The starting design was a 76-residue minibinder that sat against its target, a ferrous iron transporter FeoA-like domain-containing protein from Acidobacteriota, using its first helix and fourth strand. Every structure and binding outcome described here was predicted by computer, and none was measured.

Target sequence: MIDHAAIAAPTRAAKTSGPAPIRLSSLRAGAVVRFRGTELDPASCDLLRALGLTRECQLTLCKAGEPCIVQVRSTRIGLSGKVADGILVVPYAHEG

Starting binder sequence: MTYAKALSDIRENLEDGEEPKGVTEDFKELGWELLKQIKRPKLRVFKFRDKKGALLEAIFRKIDGRWELVELAFNN

From the binder's helix, Tyr3 rested on target Ala43, Asp46 and Leu47, and Leu7 on target Ala50 and Leu51. Along the binder's strand, Val70 made a backbone hydrogen bond with target Gly78, while Leu72 paired with target Gly78 and Ser80 and touched Leu47. Binder Glu71 lay against target Pro67, and Phe74 against target Ser44 and Val83. At the binder's tip, Asn76 hydrogen-bonded to target Asp41. Each later design carried substitutions made in the template, meaning the best binder so far.

The first design changed Phe74 to Asp, and computed binding went down sharply. The ring had covered target Ser44 and Val83, whereas the aspartate variant had no reliable placement. A small charged group was probably a poor partner for the nonpolar valine.

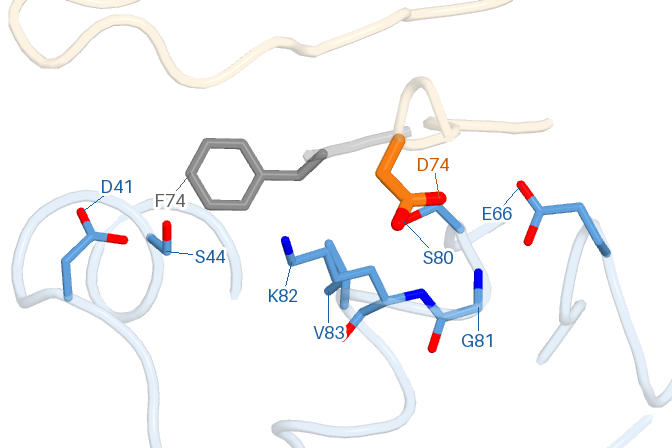
Phe74 to Asp is laid onto the earlier pose, with the old side chain gray, the new one orange and target residues, including Ser44 and Val83, blue. Each close-up shows one of several predicted models, with close polar atoms joined by dashes; some don't hold up in repeat predictions, and the text doesn't count them.

Glu71 to Asp was expected to help, and this design became the template. The glutamate had leaned on target Pro67, but the aspartate, one carbon shorter, formed a salt bridge with target Arg76. The strand pairing also changed, with binder Val70 now bonded to target Arg76. The shorter acid seemed to hold its charge where the arginine could meet it.

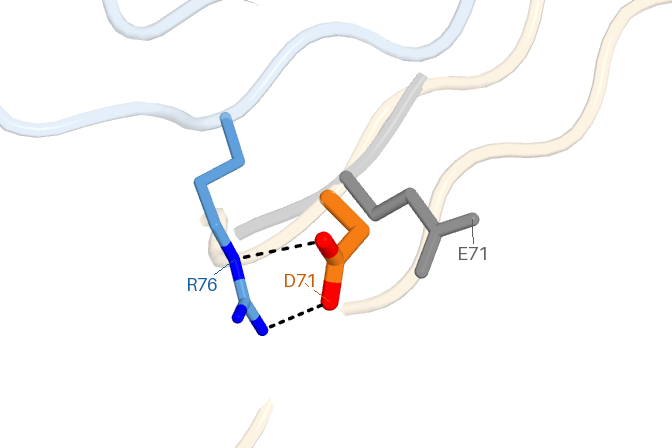
Glu71 to Asp is shown with target Arg76, the old binder laid onto the new pose.

With Asp71 to Trp, computed binding fell steeply. No dependable complex emerged, plausibly because the bulky, neutral indole could not replace the salt bridge to target Arg76.

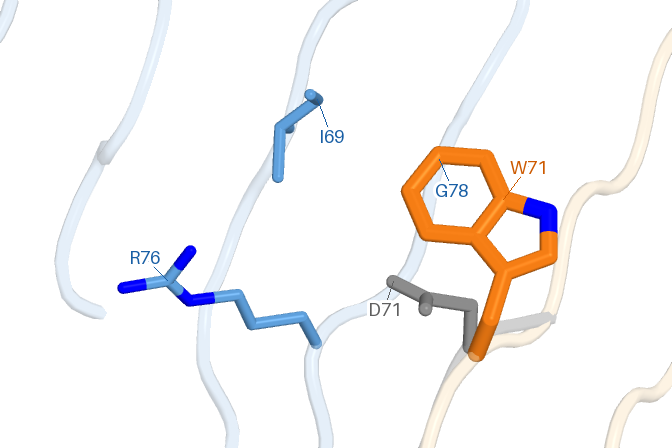
Asp71 to Trp appears with target Ile69, Arg76 and Gly78.

Changing Val70 to Thr raised computed binding, and the threonine was carried forward. Both residues made the same backbone hydrogen bond with target Arg76, so the contacts did not explain the gain. Threonine kept the branched shape that suits a strand while adding a hydroxyl.

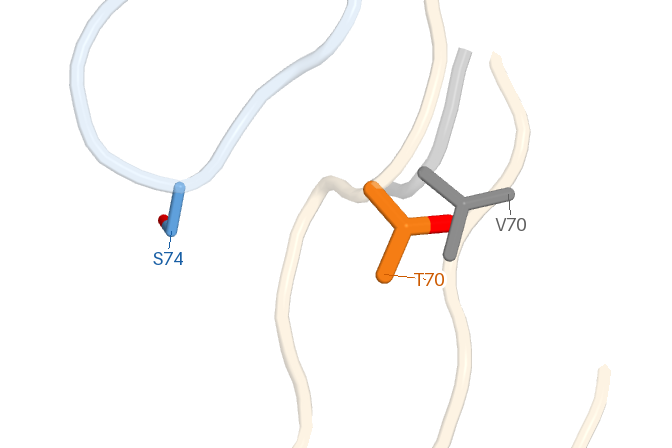
Val70 to Thr is shown beside target Ser74.

Leu69 to His was expected to hurt greatly. In the fourth strand, the leucine had nestled against target Thr75 and hydrogen-bonded to it through the backbone. The histidine design could not be placed with confidence. Since histidine offers the same backbone, its flat, polar side chain was the likelier problem.

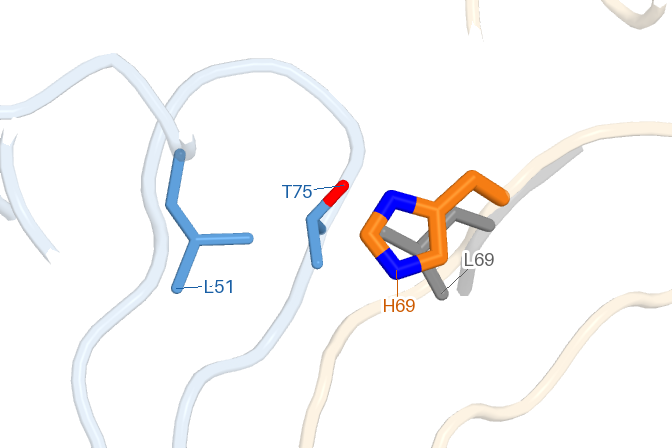
Leu69 to His is overlaid on the earlier pose near target Leu51 and Thr75.

The substitution Asn76 to Tyr sent computed binding far down. The asparagine had hydrogen-bonded to target Asp41 and Ser44, and with tyrosine the binder's position became uncertain. A compact amide that can both donate and accept hydrogen bonds probably fitted this polar spot better than a large ring.

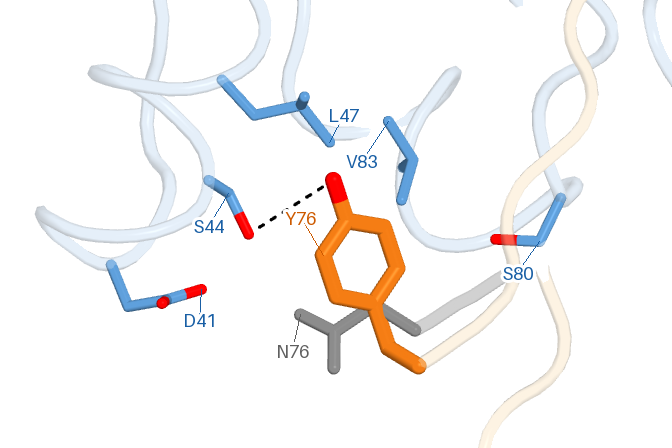
Asn76 to Tyr is drawn with target residues including Asp41, Ser44 and Val83.

One design combined Leu56 to Lys with Leu69 to Val, and computed binding dropped heavily. Leu56, in the binder's third strand, had only grazed target Leu47, while Leu69 had lain against target Thr75. No trustworthy arrangement was found for the pair. A charge near a nonpolar patch or a shorter reach at position 69 could have been responsible, but neither was tested alone.

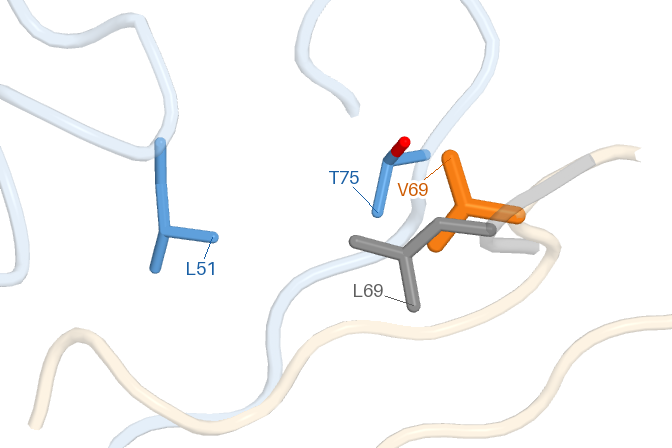
Leu69 to Val is laid onto the earlier pose beside target Leu51 and Thr75.

Asn76 to Val was expected to hurt badly. Valine touched target Ser80 in place of the hydrogen bonds to Asp41 and Ser44, and the neighbouring binder Asn75 lost its own contact with that serine. Both a large and a small replacement had now fared poorly, suggesting that the amide's hydrogen bonding mattered beyond size alone.

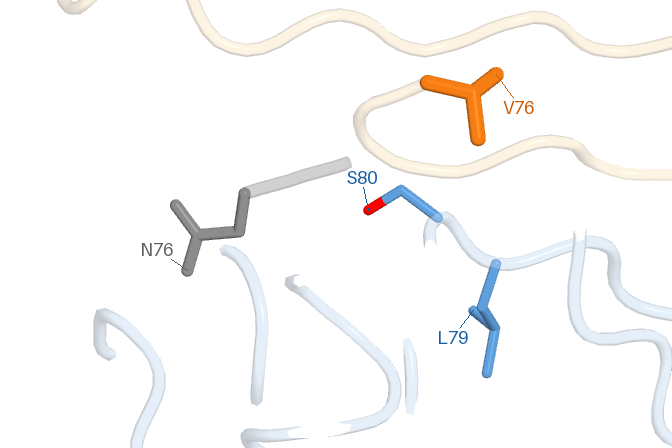
Asn76 to Val appears with target Leu79 and Ser80, the old binder laid onto the new pose.

When Lys42 to Asp was paired with Asp71 to Glu, computed binding went down a long way. Binder position 42, in a loop, had no consistent contact with the target in either form. Glu71 only brushed target Arg76, losing the salt bridge, and binder Arg11 came close to the like charge of target Arg73. The result agreed with the earlier preference for aspartate at 71, although the loop substitution may have contributed.

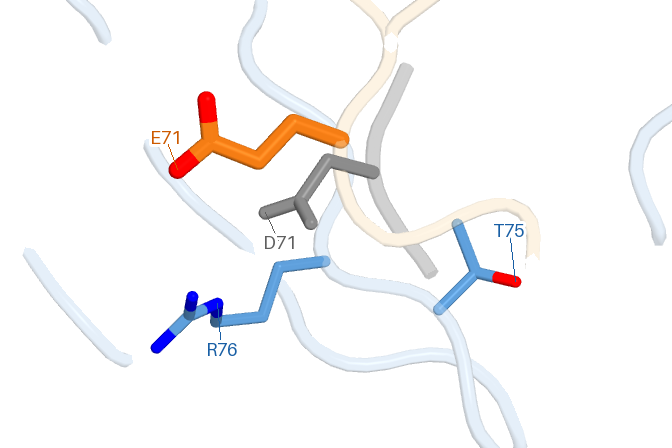
Asp71 to Glu is shown with target Thr75 and Arg76.

Leu72 to Tyr lowered computed binding severely. In the template, this leucine touched target Leu51 while its backbone paired with target Arg76 and Gly78. The tyrosine design gave no convincing complex, perhaps because the ring was too large to fit while the strands stayed paired.

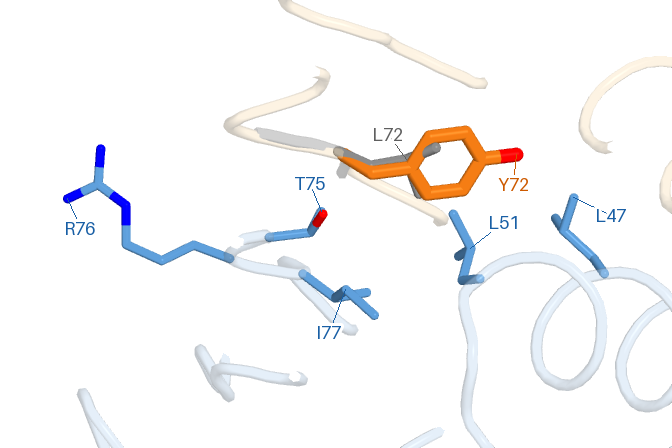
Leu72 to Tyr is drawn among target residues including Leu47, Leu51 and Ile77.

For Thr70 to Phe, the outcome was a large fall in computed binding. Threonine had shared a backbone hydrogen bond with target Arg76, but the phenylalanine variant could not be positioned reliably. Valine and threonine had both been accommodated, so this site appeared to prefer a small, branched side chain.

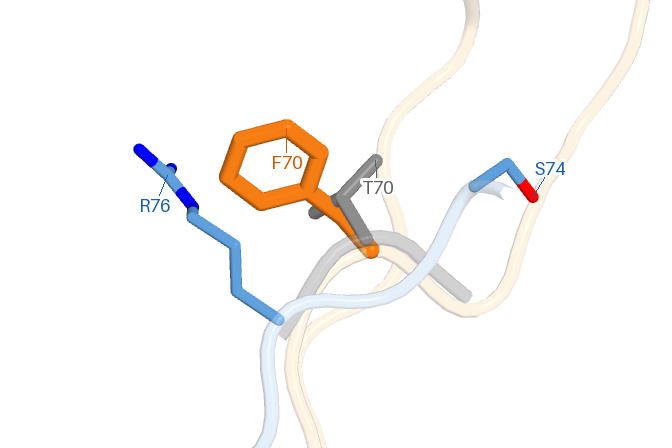
Thr70 to Phe is overlaid on the earlier pose with target Ser74 and Arg76.

Ala58 to Leu was expected to help, and it joined the template. Neither residue at this third-strand position kept contact with the target, so the interface offered no explanation. The larger side chain may have filled out the binder's own core.

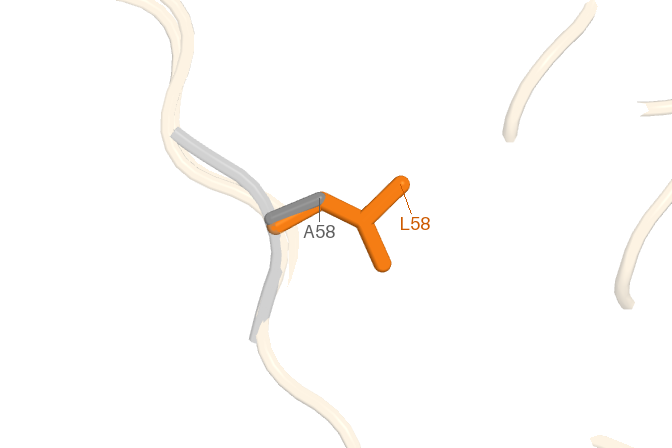
Ala58 to Leu is shown with no target residue near enough to draw.

After the substitution Asp71 to Leu, computed binding was far lower. The salt bridge with target Arg76 gave way to a contact with Ser80, and the binder shifted. Binder Leu69 left target Thr75 to pair with Gly78, and binder Leu7 lost target Leu51. New contacts from binder Phe27 and Leu56 to target Leu47 did not compensate. The salt bridge may thus have helped keep the strands aligned.

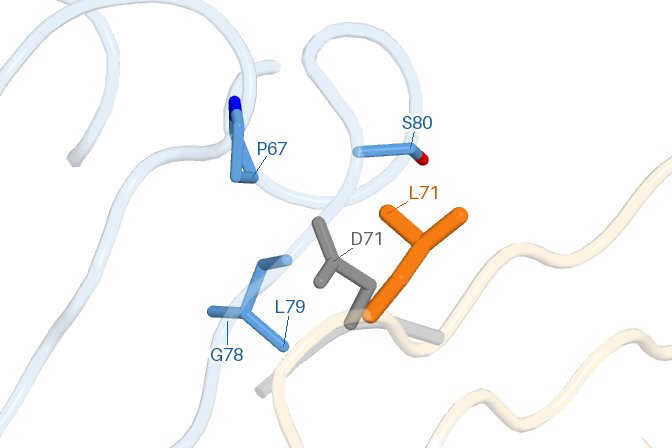
Asp71 to Leu appears with target Pro67, Gly78, Leu79 and Ser80, the old binder laid onto the new pose.

Ala73 to Phe left computed binding about level, so the template kept alanine. The ring lay more fully against target Gly78, which alanine had only skimmed, but the added contact brought no evident benefit.

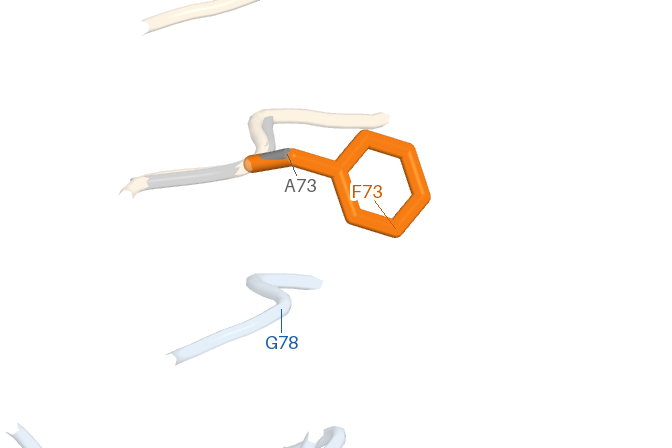
Ala73 to Phe is shown beside target Gly78.

Asp71 to Ile was expected to hurt a great deal. Isoleucine made only glancing contact with target Arg76. Its branching suits a strand, but that apparently could not make up for the missing negative charge.

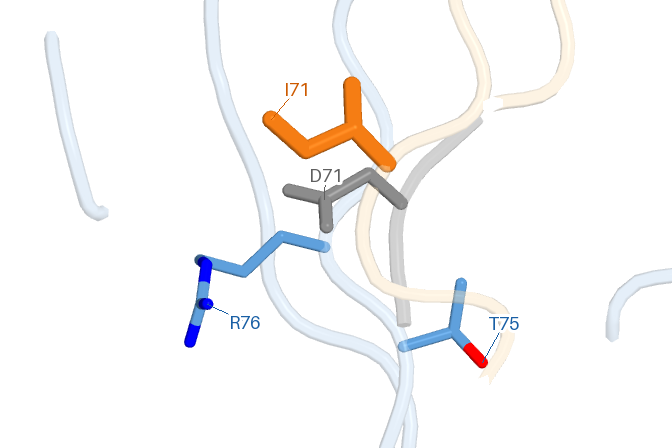
Asp71 to Ile is drawn with target Thr75 and Arg76.

With Leu7 to Phe and Leu72 to Ala together, computed binding went up, and both were kept. Phe7 retained the helix's contacts with target Ala50 and Leu51 and also reached Leu47. Ala72 gave up side-chain contacts with target Leu51 and Ile77 but preserved the backbone bonds to Arg76 and Gly78. Binder Leu56 settled against target Leu47, while binder Phe74 lost target Leu79. The larger helix residue may have complemented the smaller strand residue over the same nonpolar patch, though neither could be credited alone.

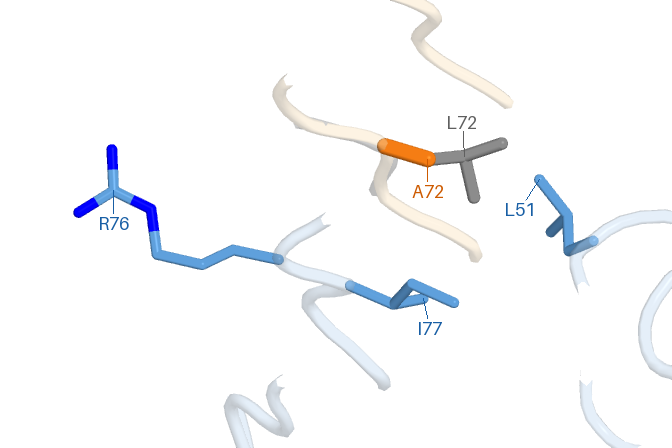
Leu72 to Ala is shown with target Leu51, Arg76 and Ile77.

That design was the best overall, with a confidently modelled interface and computed binding far above the start. It carried Leu7 to Phe, Ala58 to Leu, Val70 to Thr, Glu71 to Asp and Leu72 to Ala.

Final binder sequence: MTYAKAFSDIRENLEDGEEPKGVTEDFKELGWELLKQIKRPKLRVFKFRDKKGALLELIFRKIDGRWELTDAAFNN

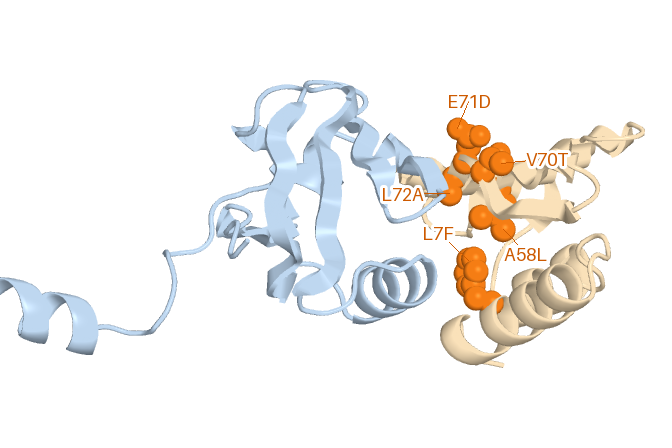
The whole final complex shows the target in pale blue, the binder in pale orange and the side chains that differ from the start as orange spheres.

The predictions favored a binder strand whose backbone, at positions 70, 72 and 74, paired with target Arg76, Gly78 and Ser80. Along it they favored leucine at 69 against target Thr75, threonine at 70, aspartate at 71 for target Arg76 and phenylalanine at 74 over target Ser44, Leu47 and Val83, followed by asparagine at 76 for target Asp41 and Ser44. The target's nonpolar patch of Leu47, Ala50 and Leu51 was best served by phenylalanine at binder position 7 combined with alanine at 72, and leucine was preferred at 58, away from the interface. The predictions disfavored large rings at 70 and 72, histidine at 69, an acid at 74, and every replacement tried for the binder's Asp71 or Asn76.